Student: Our target is the Tat pathway signal protein from Brevundimonas.
Target sequence: MDRRQMITGLWASSCLMAAAPAAYAGPKAEGGSSAGGQLRMALTNATVLRRTGRRGVMSVESTLDIADGALFERAKLSQPRLNAAFNEAIQLYASRMLPHAVPDLNAITATLQRATDCVLGRAGAKVLLGTVMVT
Starting antibody, heavy-chain then light-chain variable domain, each numbered from 1: VH: EVKLLESGGGLVQPGGSLKLSCAASGFTVRKNWMNWVRQAPGKGLEWIGEIQKDRGYTNYTPSLKDKFIISRDNAKNTLYLQMIKVRSEDTALYYCVRGLGSLSAEDSWGQGTLVTVSA VL: QAVVTQESALTTSPGETVTLTCRSSTGAVTNGHFANWVQEKPDHLFTGLIGGTIIRVPGVPARFSGSLIGDKAALTITGAQTEDEAIYFCALDYNQHWVFGGGTKLTVL

Co-folded model of the target and the binder:
Amino acid sequence: MDRRQMITGLWASSCLMAAAPAAYAGPKAEGGSSAGGQLRMALTNATVLRRTGRRGVMSVESTLDIADGALFERAKLSQPRLNAAFNEAIQLYASRMLPHAVPDLNAITATLQRATDCVLGRAGAKVLLGTVMVT
Amino acid sequence: EVKLLESGGGLVQPGGSLKLSCAASGFTVRKNWMNWVRQAPGKGLEWIGEIQKDRGYTNYTPSLKDKFIISRDNAKNTLYLQMIKVRSEDTALYYCVRGLGSLSAEDSWGQGTLVTVSA
Amino acid sequence: QAVVTQESALTTSPGETVTLTCRSSTGAVTNGHFANWVQEKPDHLFTGLIGGTIIRVPGVPARFSGSLIGDKAALTITGAQTEDEAIYFCALDYNQHWVFGGGTKLTVL
Repeated sequence: MDRRQMITGLWASSCLMAAAPAAYAGPKAEGGSSAGGQLRMALTNATVLRRTGRRGVMSVESTLDIADGALFERAKLSQPRLNAAFNEAIQLYASRMLPHAVPDLNAITATLQRATDCVLGRAGAKVLLGTVMVT
Repeated sequence: EVKLLESGGGLVQPGGSLKLSCAASGFTVRKNWMNWVRQAPGKGLEWIGEIQKDRGYTNYTPSLKDKFIISRDNAKNTLYLQMIKVRSEDTALYYCVRGLGSLSAEDSWGQGTLVTVSA
Repeated sequence: QAVVTQESALTTSPGETVTLTCRSSTGAVTNGHFANWVQEKPDHLFTGLIGGTIIRVPGVPARFSGSLIGDKAALTITGAQTEDEAIYFCALDYNQHWVFGGGTKLTVL
């Protein structure tokens, strides 16, 4: 099986399998009236192959822009799960990159957005990329 | 060329208020995370708070939350720090800082403005 | 209440490699703390060096590098120069608020 098939299938299936947290994702948000915010996500690193065949590191900075105060508080409490999901998503993306490819920022944003919505059980937390670099 | 110029410091009596300004040039304040940091005489650095890029959400050091208000004027490209009911321990150099903690590597510090609180 | 701890003073010589560390009272320092390093020179001249644990601010000499070593954030100066004599602060982000360390005075003799 090629990597493209595995990444797409597994990620989508994992999010669908999160149906069990639907009881979690109910509108049981506390506070409701607190201000939203941007939540900095842990720097995510993944190994990539360079054109020379040497190993490099792709580093991805991101934030979540969350206008809803209750969702913002839930995201803060969910940060370990969000960071883990981001690490998995970026490592999977990096494993499929061709050795000399430039990171596709739209693809990275989309996969992080799906991971975010899956962990939080709803939309409303917008992924914003900061710096993406390969060293 | 990025510049941050703090102003508005000076002598203030305990219980008074003061509003500090930070005029920015070479970048757009609204598009950046902006911070206030202070250094009391003979002390280390203390982060006061931030105003986040775009929507302008604010966060503060929890113990300082009711003492300061951070705001900005995007038309003037200027950051503000309102100090409320100042006490002698608020005597410090106050710095405007761009980006602190940003991976964009746009971390820039102003020269500071001195606030002295004395009766 | 998190406490960030740094060496109070270190001495090195020109050309030597020196490593400054930044410890968190809450446990291991991770990328989620976004370790930040700032240099203070007289009189209260602050220059950002490293953000996000590893990212060098543009214009900062390549001899400065940031990393995680064991449970700490670290600033390494490879080939220290006399102008590197300064006070170095680290800052760690604790769930949307920053805490600075006490600073390390680096002497270059």
All the structures here are computer models, and the binding effects are estimates drawn from them that no experiment has yet tested.

Student: The first variant pairs heavy-chain Q52N, in CDR-H2, with light-chain D93Y, in CDR-L3. How does it do?

Tutor: It is predicted to bind worse than the starting design, which stays the baseline. Heavy-chain Gln52 packs on target Gln38 and its side chain hydrogen-bonds to that residue's backbone. Light-chain Asp93 forms a salt bridge with target Arg40. Asn is shorter than Gln and Tyr carries no negative charge, so both contacts may suffer. The new pose is too uncertain to confirm that, or to divide the blame.

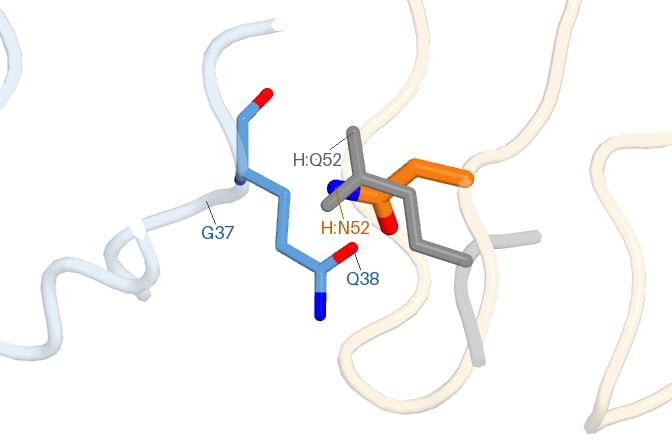
Heavy-chain Q52N beside target Gly37 and Gln38, with the old side chain in gray, the new one in orange and the target in blue. Here and below, any dashes link polar atoms that lie close in one sampled model; the text goes by what most predictions agree on, which may be fewer bonds.

Student: Next come heavy-chain Y57G in CDR-H2 and light-chain G32P in CDR-L1. What changes?

Tutor: Binding is predicted to be much worse, so the baseline stands. Heavy-chain Tyr57 lies against target Gly36 and Gly37, and Gly has no side chain to replace that contact. Light-chain Gly32 only grazes target Ala42, but Pro is rigid and could disturb the loop. Either mutation might be responsible, and the model of this variant is not reliable enough to tell.

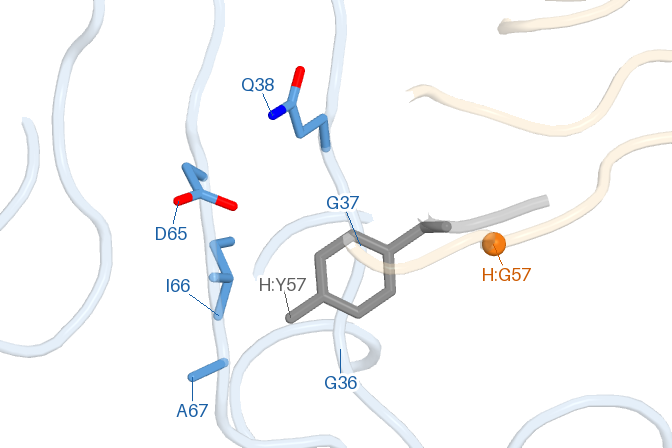
Heavy-chain Y57G near target Gly36, Gly37, Gln38, Asp65, Ile66 and Ala67.

Student: What about heavy-chain Q52S together with light-chain N31S in CDR-L1?

Tutor: This one also comes out much worse in the predictions, and the baseline is unchanged. Gln52 again stands to lose its packing and hydrogen bond at target Gln38, since Ser is much shorter. Light-chain Asn31 packs on target Leu43, where Ser offers less surface. That loss of reach is a plausible reason, but the new contacts can't be read with confidence and the two mutations aren't separated.

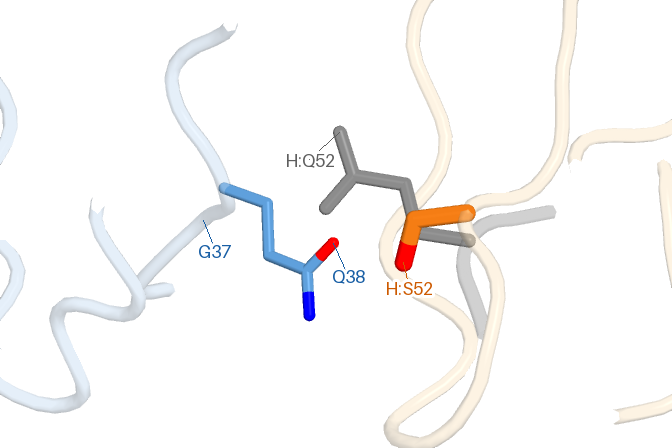
Heavy-chain Q52S beside target Gly37 and Gln38.

Student: Now two heavy-chain mutations: Y57T in CDR-H2 and L103Y in CDR-H3.

Tutor: The pair is predicted to bind better and becomes the new baseline. Thr57 still packs on target Gly37, and its side chain gains a hydrogen bond to the backbone of Gly36. At 103, Leu packs on target Leu43 and Glu61, whereas Tyr packs on Glu61 and Thr131. Light-chain Ile55 loses its contact with Met133. Thr's small polar side chain may suit the glycine strand, though the gain belongs to the pair.

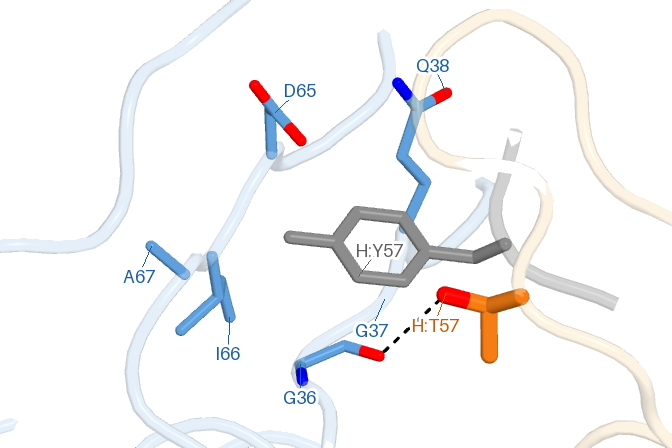
Heavy-chain Y57T near target Gly36, Gly37, Gln38, Asp65, Ile66 and Ala67.

Student: Heavy-chain R55N, also in CDR-H2, comes alone. Does the baseline tolerate it?

Tutor: No, the predicted binding is much worse, and Arg55 stays. Arg55 makes a salt bridge with target Asp65 and packs on Ala67. Asn is shorter and uncharged, so it can't form that salt bridge, which probably explains much of the drop. No dependable new pose shows what Asn does instead. Because this mutation stands alone, the loss is its own.

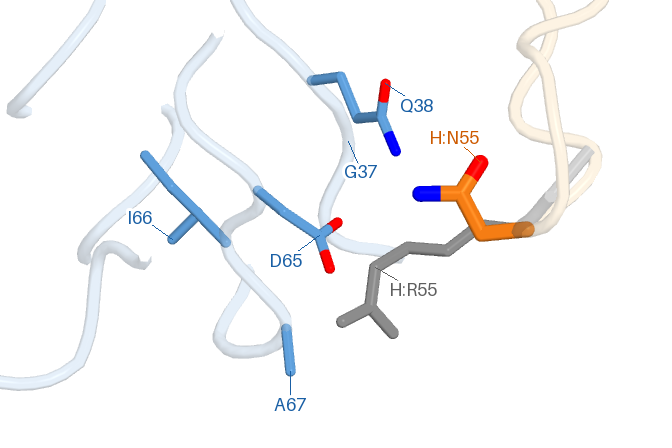
Heavy-chain R55N, laid onto the earlier design's pose, near target Gly37, Gln38, Asp65, Ile66 and Ala67.

Student: Light-chain F34Q, in CDR-L1, is another single mutation. What does it do?

Tutor: It is predicted to bind better, so Gln34 joins the baseline. Phe34 packs on target Arg40, Met41 and Ala42, while Gln34 keeps only Ala42. The gains appear next door: light-chain Gln96 switches its side-chain hydrogen bond from the backbone of Gln38 to that of Arg40, adds a hydrogen bond from its own backbone to Arg40, and packs there too. A polar residue may simply sit more easily than Phe beside charged Arg40.

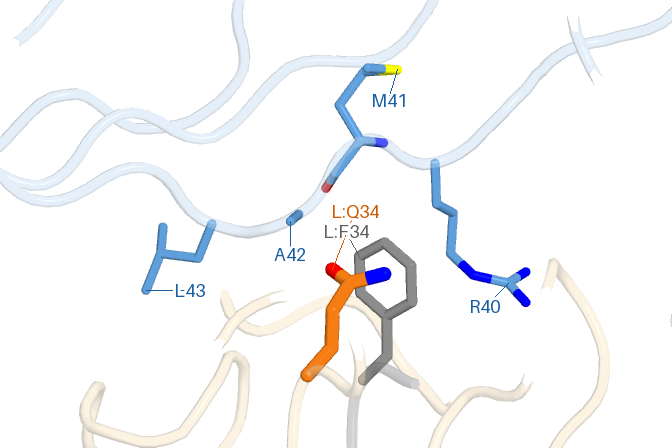
Light-chain F34Q near target Arg40, Met41, Ala42 and Leu43.

Student: Heavy-chain R55F and Y103F go in together. Can an aromatic ring stand in for Arg55?

Tutor: Apparently not here: this variant is modelled as binding much worse, and the baseline holds. Phe55 still packs on target Gly37 and Ala67, but the salt bridge to Asp65 is gone. Phe103 moves from Leu43 and Glu61 to Thr63. The missing charge at 55 is the likelier culprit, given how R55N fares alone, though this pair can't prove it.

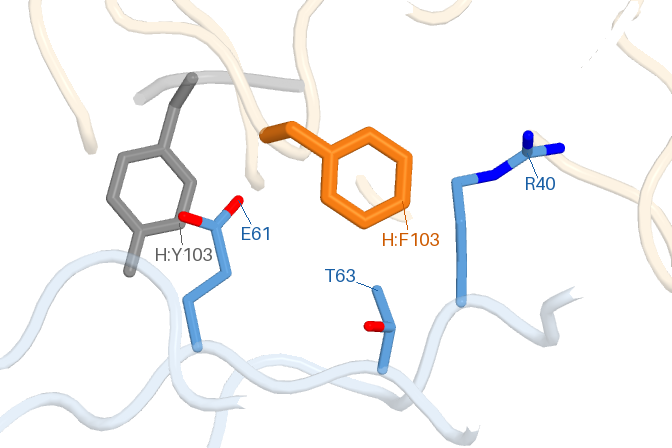
Heavy-chain Y103F, with the old binder laid onto the new pose, near target Arg40, Glu61 and Thr63.

Student: And heavy-chain W33Q in CDR-H1 with heavy-chain S104I in CDR-H3?

Tutor: The prediction is worse binding, so neither is kept. Trp33 packs on target Gln38 and Arg40, while Gln33 hardly reaches Arg40. Ser104 gives up a hydrogen bond to Glu61, and Ile104 packs on Thr131 instead. Light-chain Trp98 also loses its packing on Arg40. Losing Trp's broad aromatic surface is a reasonable explanation, but S104I may contribute.

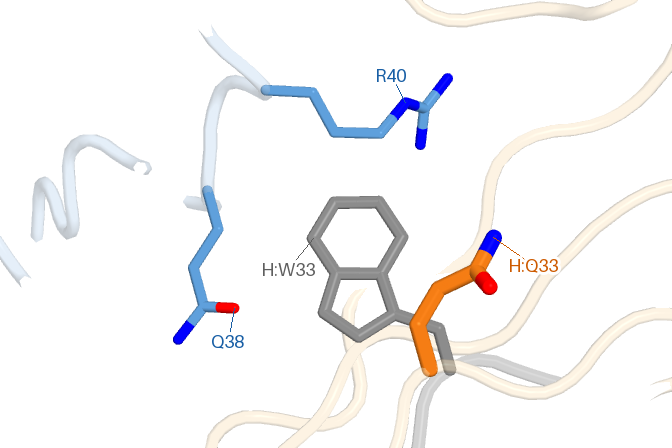
Heavy-chain W33Q near target Gln38 and Arg40.

Student: Heavy-chain S102Y puts a large ring in CDR-H3. Does the extra size matter?

Tutor: Hardly: predicted binding is about the same, and the baseline keeps Ser102. Ser only brushes target Glu61, whereas Tyr102 packs on Thr63. The added contact seems to bring no net advantage, and the contacts alone don't say what offsets it.

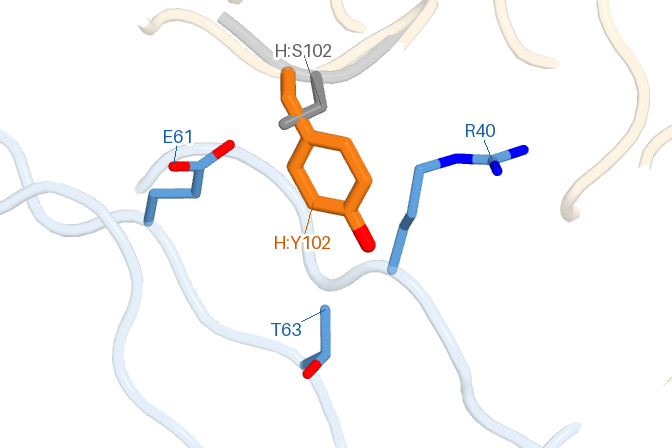
Heavy-chain S102Y near target Arg40, Glu61 and Thr63.

Student: Next, heavy-chain Q52M is combined with heavy-chain S102R.

Tutor: Together they are predicted to bind much worse, and the baseline stays put. Met52 packs on target Gly37, Gln38 and Phe72, so it touches plenty, but it can't make Gln's side-chain hydrogen bond to the Gln38 backbone. Thr57 loses its packing on Gly37, and Arg102 makes only slight contact with Glu61. The lost hydrogen bond is a likely factor, with S102R not excluded.

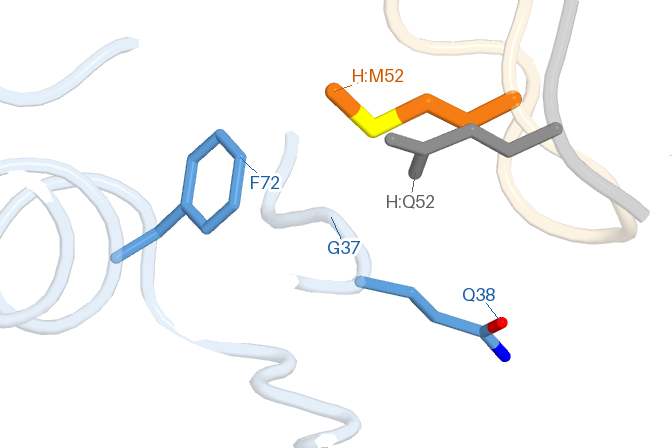
Heavy-chain Q52M near target Gly37, Gln38 and Phe72.

Student: Heavy-chain Y103F returns, this time with light-chain D93L. What happens?

Tutor: The variant is predicted to bind better, and both mutations enter the baseline. Phe103 trades target Leu43 and Glu61 for Thr63, Leu128, Leu129 and Gly130, a greasier setting that may suit a ring without a hydroxyl. Leu93 gives up Asp's salt bridge with Arg40 but still packs on it. Light-chain Gln34 gains a hydrogen bond to the Met41 backbone, while Gln96 loses its backbone hydrogen bond to Arg40. The credit is shared.

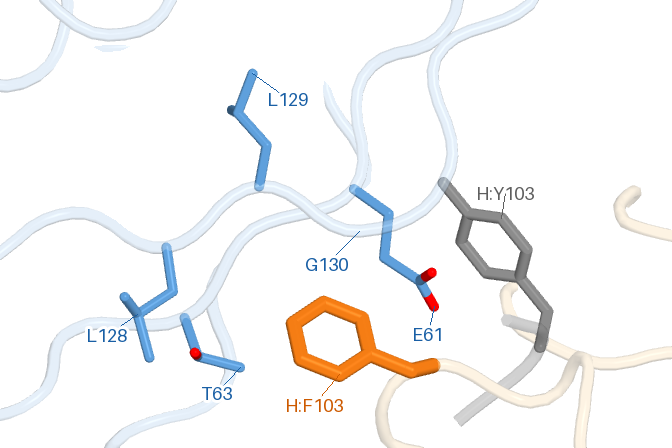
Heavy-chain Y103F, with the old binder laid onto the new pose, near target Glu61, Thr63, Leu128, Leu129 and Gly130.

Student: Heavy-chain T57Y would restore the original Tyr, alongside light-chain L93N. Is that an improvement?

Tutor: It is predicted to bind worse, so Thr57 and Leu93 remain. Tyr57 packs on target Gly36, Gly37 and Phe72 and hydrogen-bonds to Lys76, but Thr's bond to the Gly36 backbone is lost. Asn93 scarcely touches Arg40, and Gln34 loses its hydrogen bond to Met41. Asn's smaller, polar side chain may cover Arg40 less well than Leu, but the pair leaves the cause open.

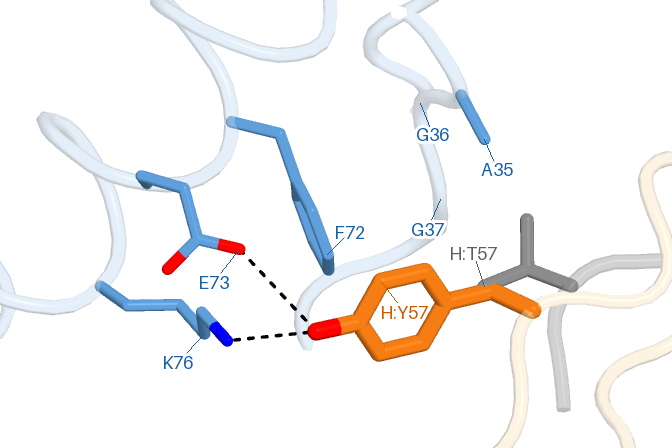
Heavy-chain T57Y near target Ala35, Gly36, Gly37, Phe72, Glu73 and Lys76.

Student: What if position 57 turns greasy, with heavy-chain T57L, and light-chain G32Y is added?

Tutor: Predicted binding is again worse, and the baseline is kept. Leu57 packs on target Gly37 and Phe72 but can't make Thr's hydrogen bond to Gly36. Tyr32 gains packing on Ala42 and Asn83. Elsewhere, Phe103 loses Leu129 and Gly130, and Gln96 loses its side-chain hydrogen bond to the Arg40 backbone. The new contacts may not repay those losses, whichever mutation causes them.

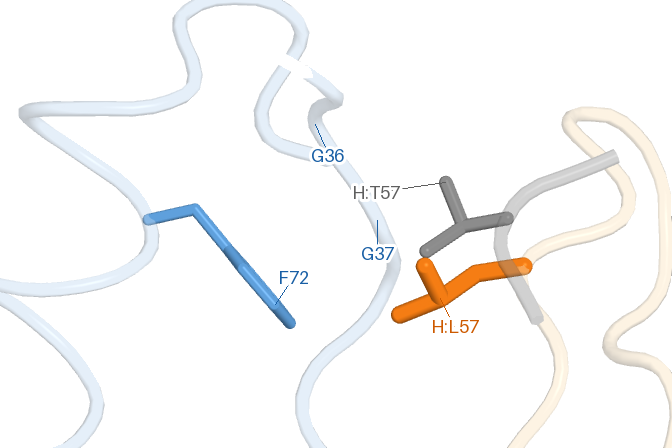
Heavy-chain T57L near target Gly36, Gly37 and Phe72.

Student: Heavy-chain S102D is a lone mutation at a spot with little contact. Does it matter?

Tutor: It does, in the models: binding is predicted to be worse, and Ser102 stays. Neither Ser nor Asp holds a steady contact with the target, so the contacts don't explain the drop.

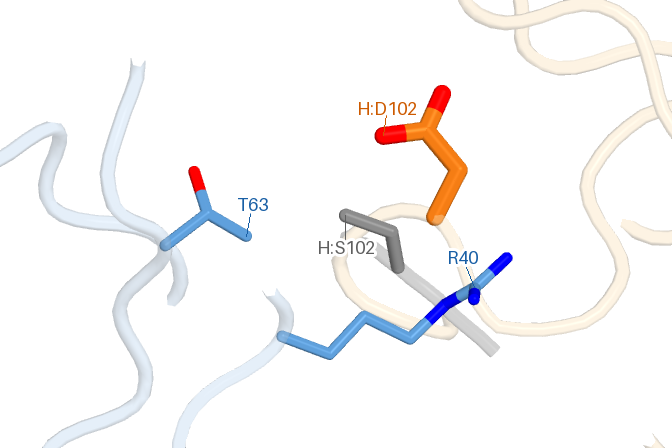
Heavy-chain S102D near target Arg40 and Thr63.

Student: Heavy-chain F103Y puts the hydroxyl back, and light-chain I55F enlarges CDR-L2. Where does that land?

Tutor: About level with the baseline in predicted binding, so nothing is carried forward. Tyr103 keeps target Thr63 and hydrogen-bonds to the Ser62 backbone, but leaves Leu128, Leu129 and Gly130. Phe55 widens Ile's contact with Thr131 to include Leu43, Glu61 and Met133. Gains and losses may roughly cancel.

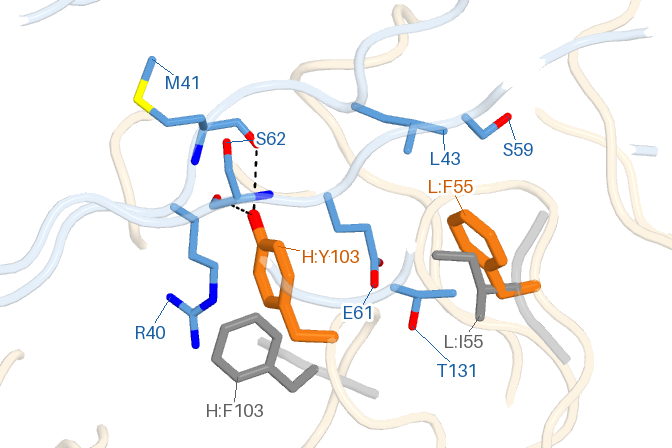
Heavy-chain F103Y and light-chain I55F near target Arg40, Met41, Leu43, Ser59, Glu61, Ser62 and Thr131.

Student: Heavy-chain T57Y appears again, now with heavy-chain S102A.

Tutor: This variant is predicted to bind about as well as the baseline, which therefore stays. Tyr57 packs on target Ala35, Gly36 and Gly37 but loses Thr's hydrogen bond. Ala102 packs on Thr63, Leu100 gains a backbone hydrogen bond to Arg40, and Ser104 one to Glu61. Broader packing may make up for the lost bond.

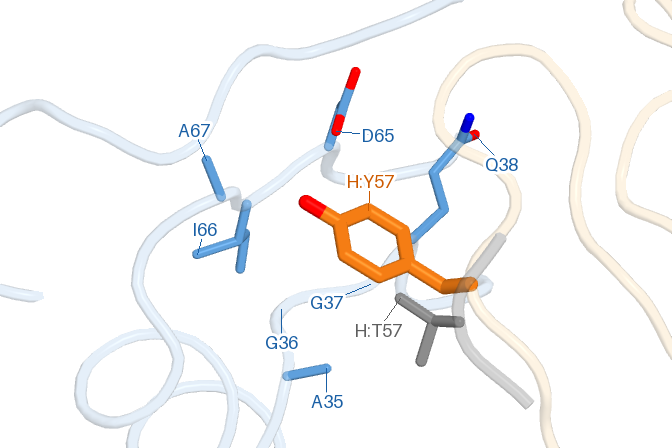
Heavy-chain T57Y near target Ala35, Gly36, Gly37, Gln38, Asp65, Ile66 and Ala67.

Student: So which design finishes best?

Tutor: The baseline carrying heavy-chain Y57T and L103F with light-chain F34Q and D93L. It is predicted to bind far better than the starting antibody.
Final heavy and light chains: VH: EVKLLESGGGLVQPGGSLKLSCAASGFTVRKNWMNWVRQAPGKGLEWIGEIQKDRGTTNYTPSLKDKFIISRDNAKNTLYLQMIKVRSEDTALYYCVRGLGSFSAEDSWGQGTLVTVSA VL: QAVVTQESALTTSPGETVTLTCRSSTGAVTNGHQANWVQEKPDHLFTGLIGGTIIRVPGVPARFSGSLIGDKAALTITGAQTEDEAIYFCALLYNQHWVFGGGTKLTVL

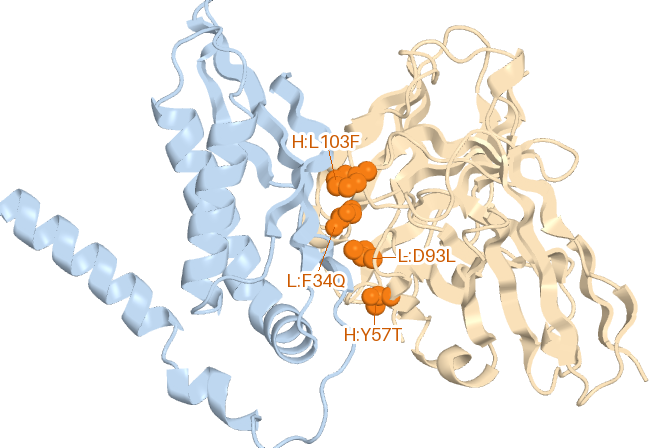
The whole final complex, target in pale blue and binder in pale orange, with side chains that differ from the start as orange spheres.

Student: What does this target want from a binder?

Tutor: The predictions favor a long, positively charged Arg at heavy-chain 55 to pair with target Asp65; this is the firmest lesson, since Asn alone costs a lot. They also favor Gln at heavy-chain 52, which both packs on and hydrogen-bonds to Gln38. Asn, Ser and Met all appear in losing variants, though always with a partner mutation.

Around Arg40, keep heavy-chain Glu50 for its salt bridge and, more tentatively, Trp33 for its aromatic surface. Light-chain Gln34 is favored over Phe on its own evidence. At light-chain 93, Leu looks better than Asn or Tyr, but only in paired tests.

Heavy-chain 103 suits an aromatic residue, with Phe and Tyr seemingly close. At 57, Thr fits the glycine strand and Tyr may be tolerated, while Gly and Leu appear only in losing pairs. At 102, avoid Asp; a bulky Tyr adds nothing. Above all, don't trade a specific charge or hydrogen bond for extra contact alone.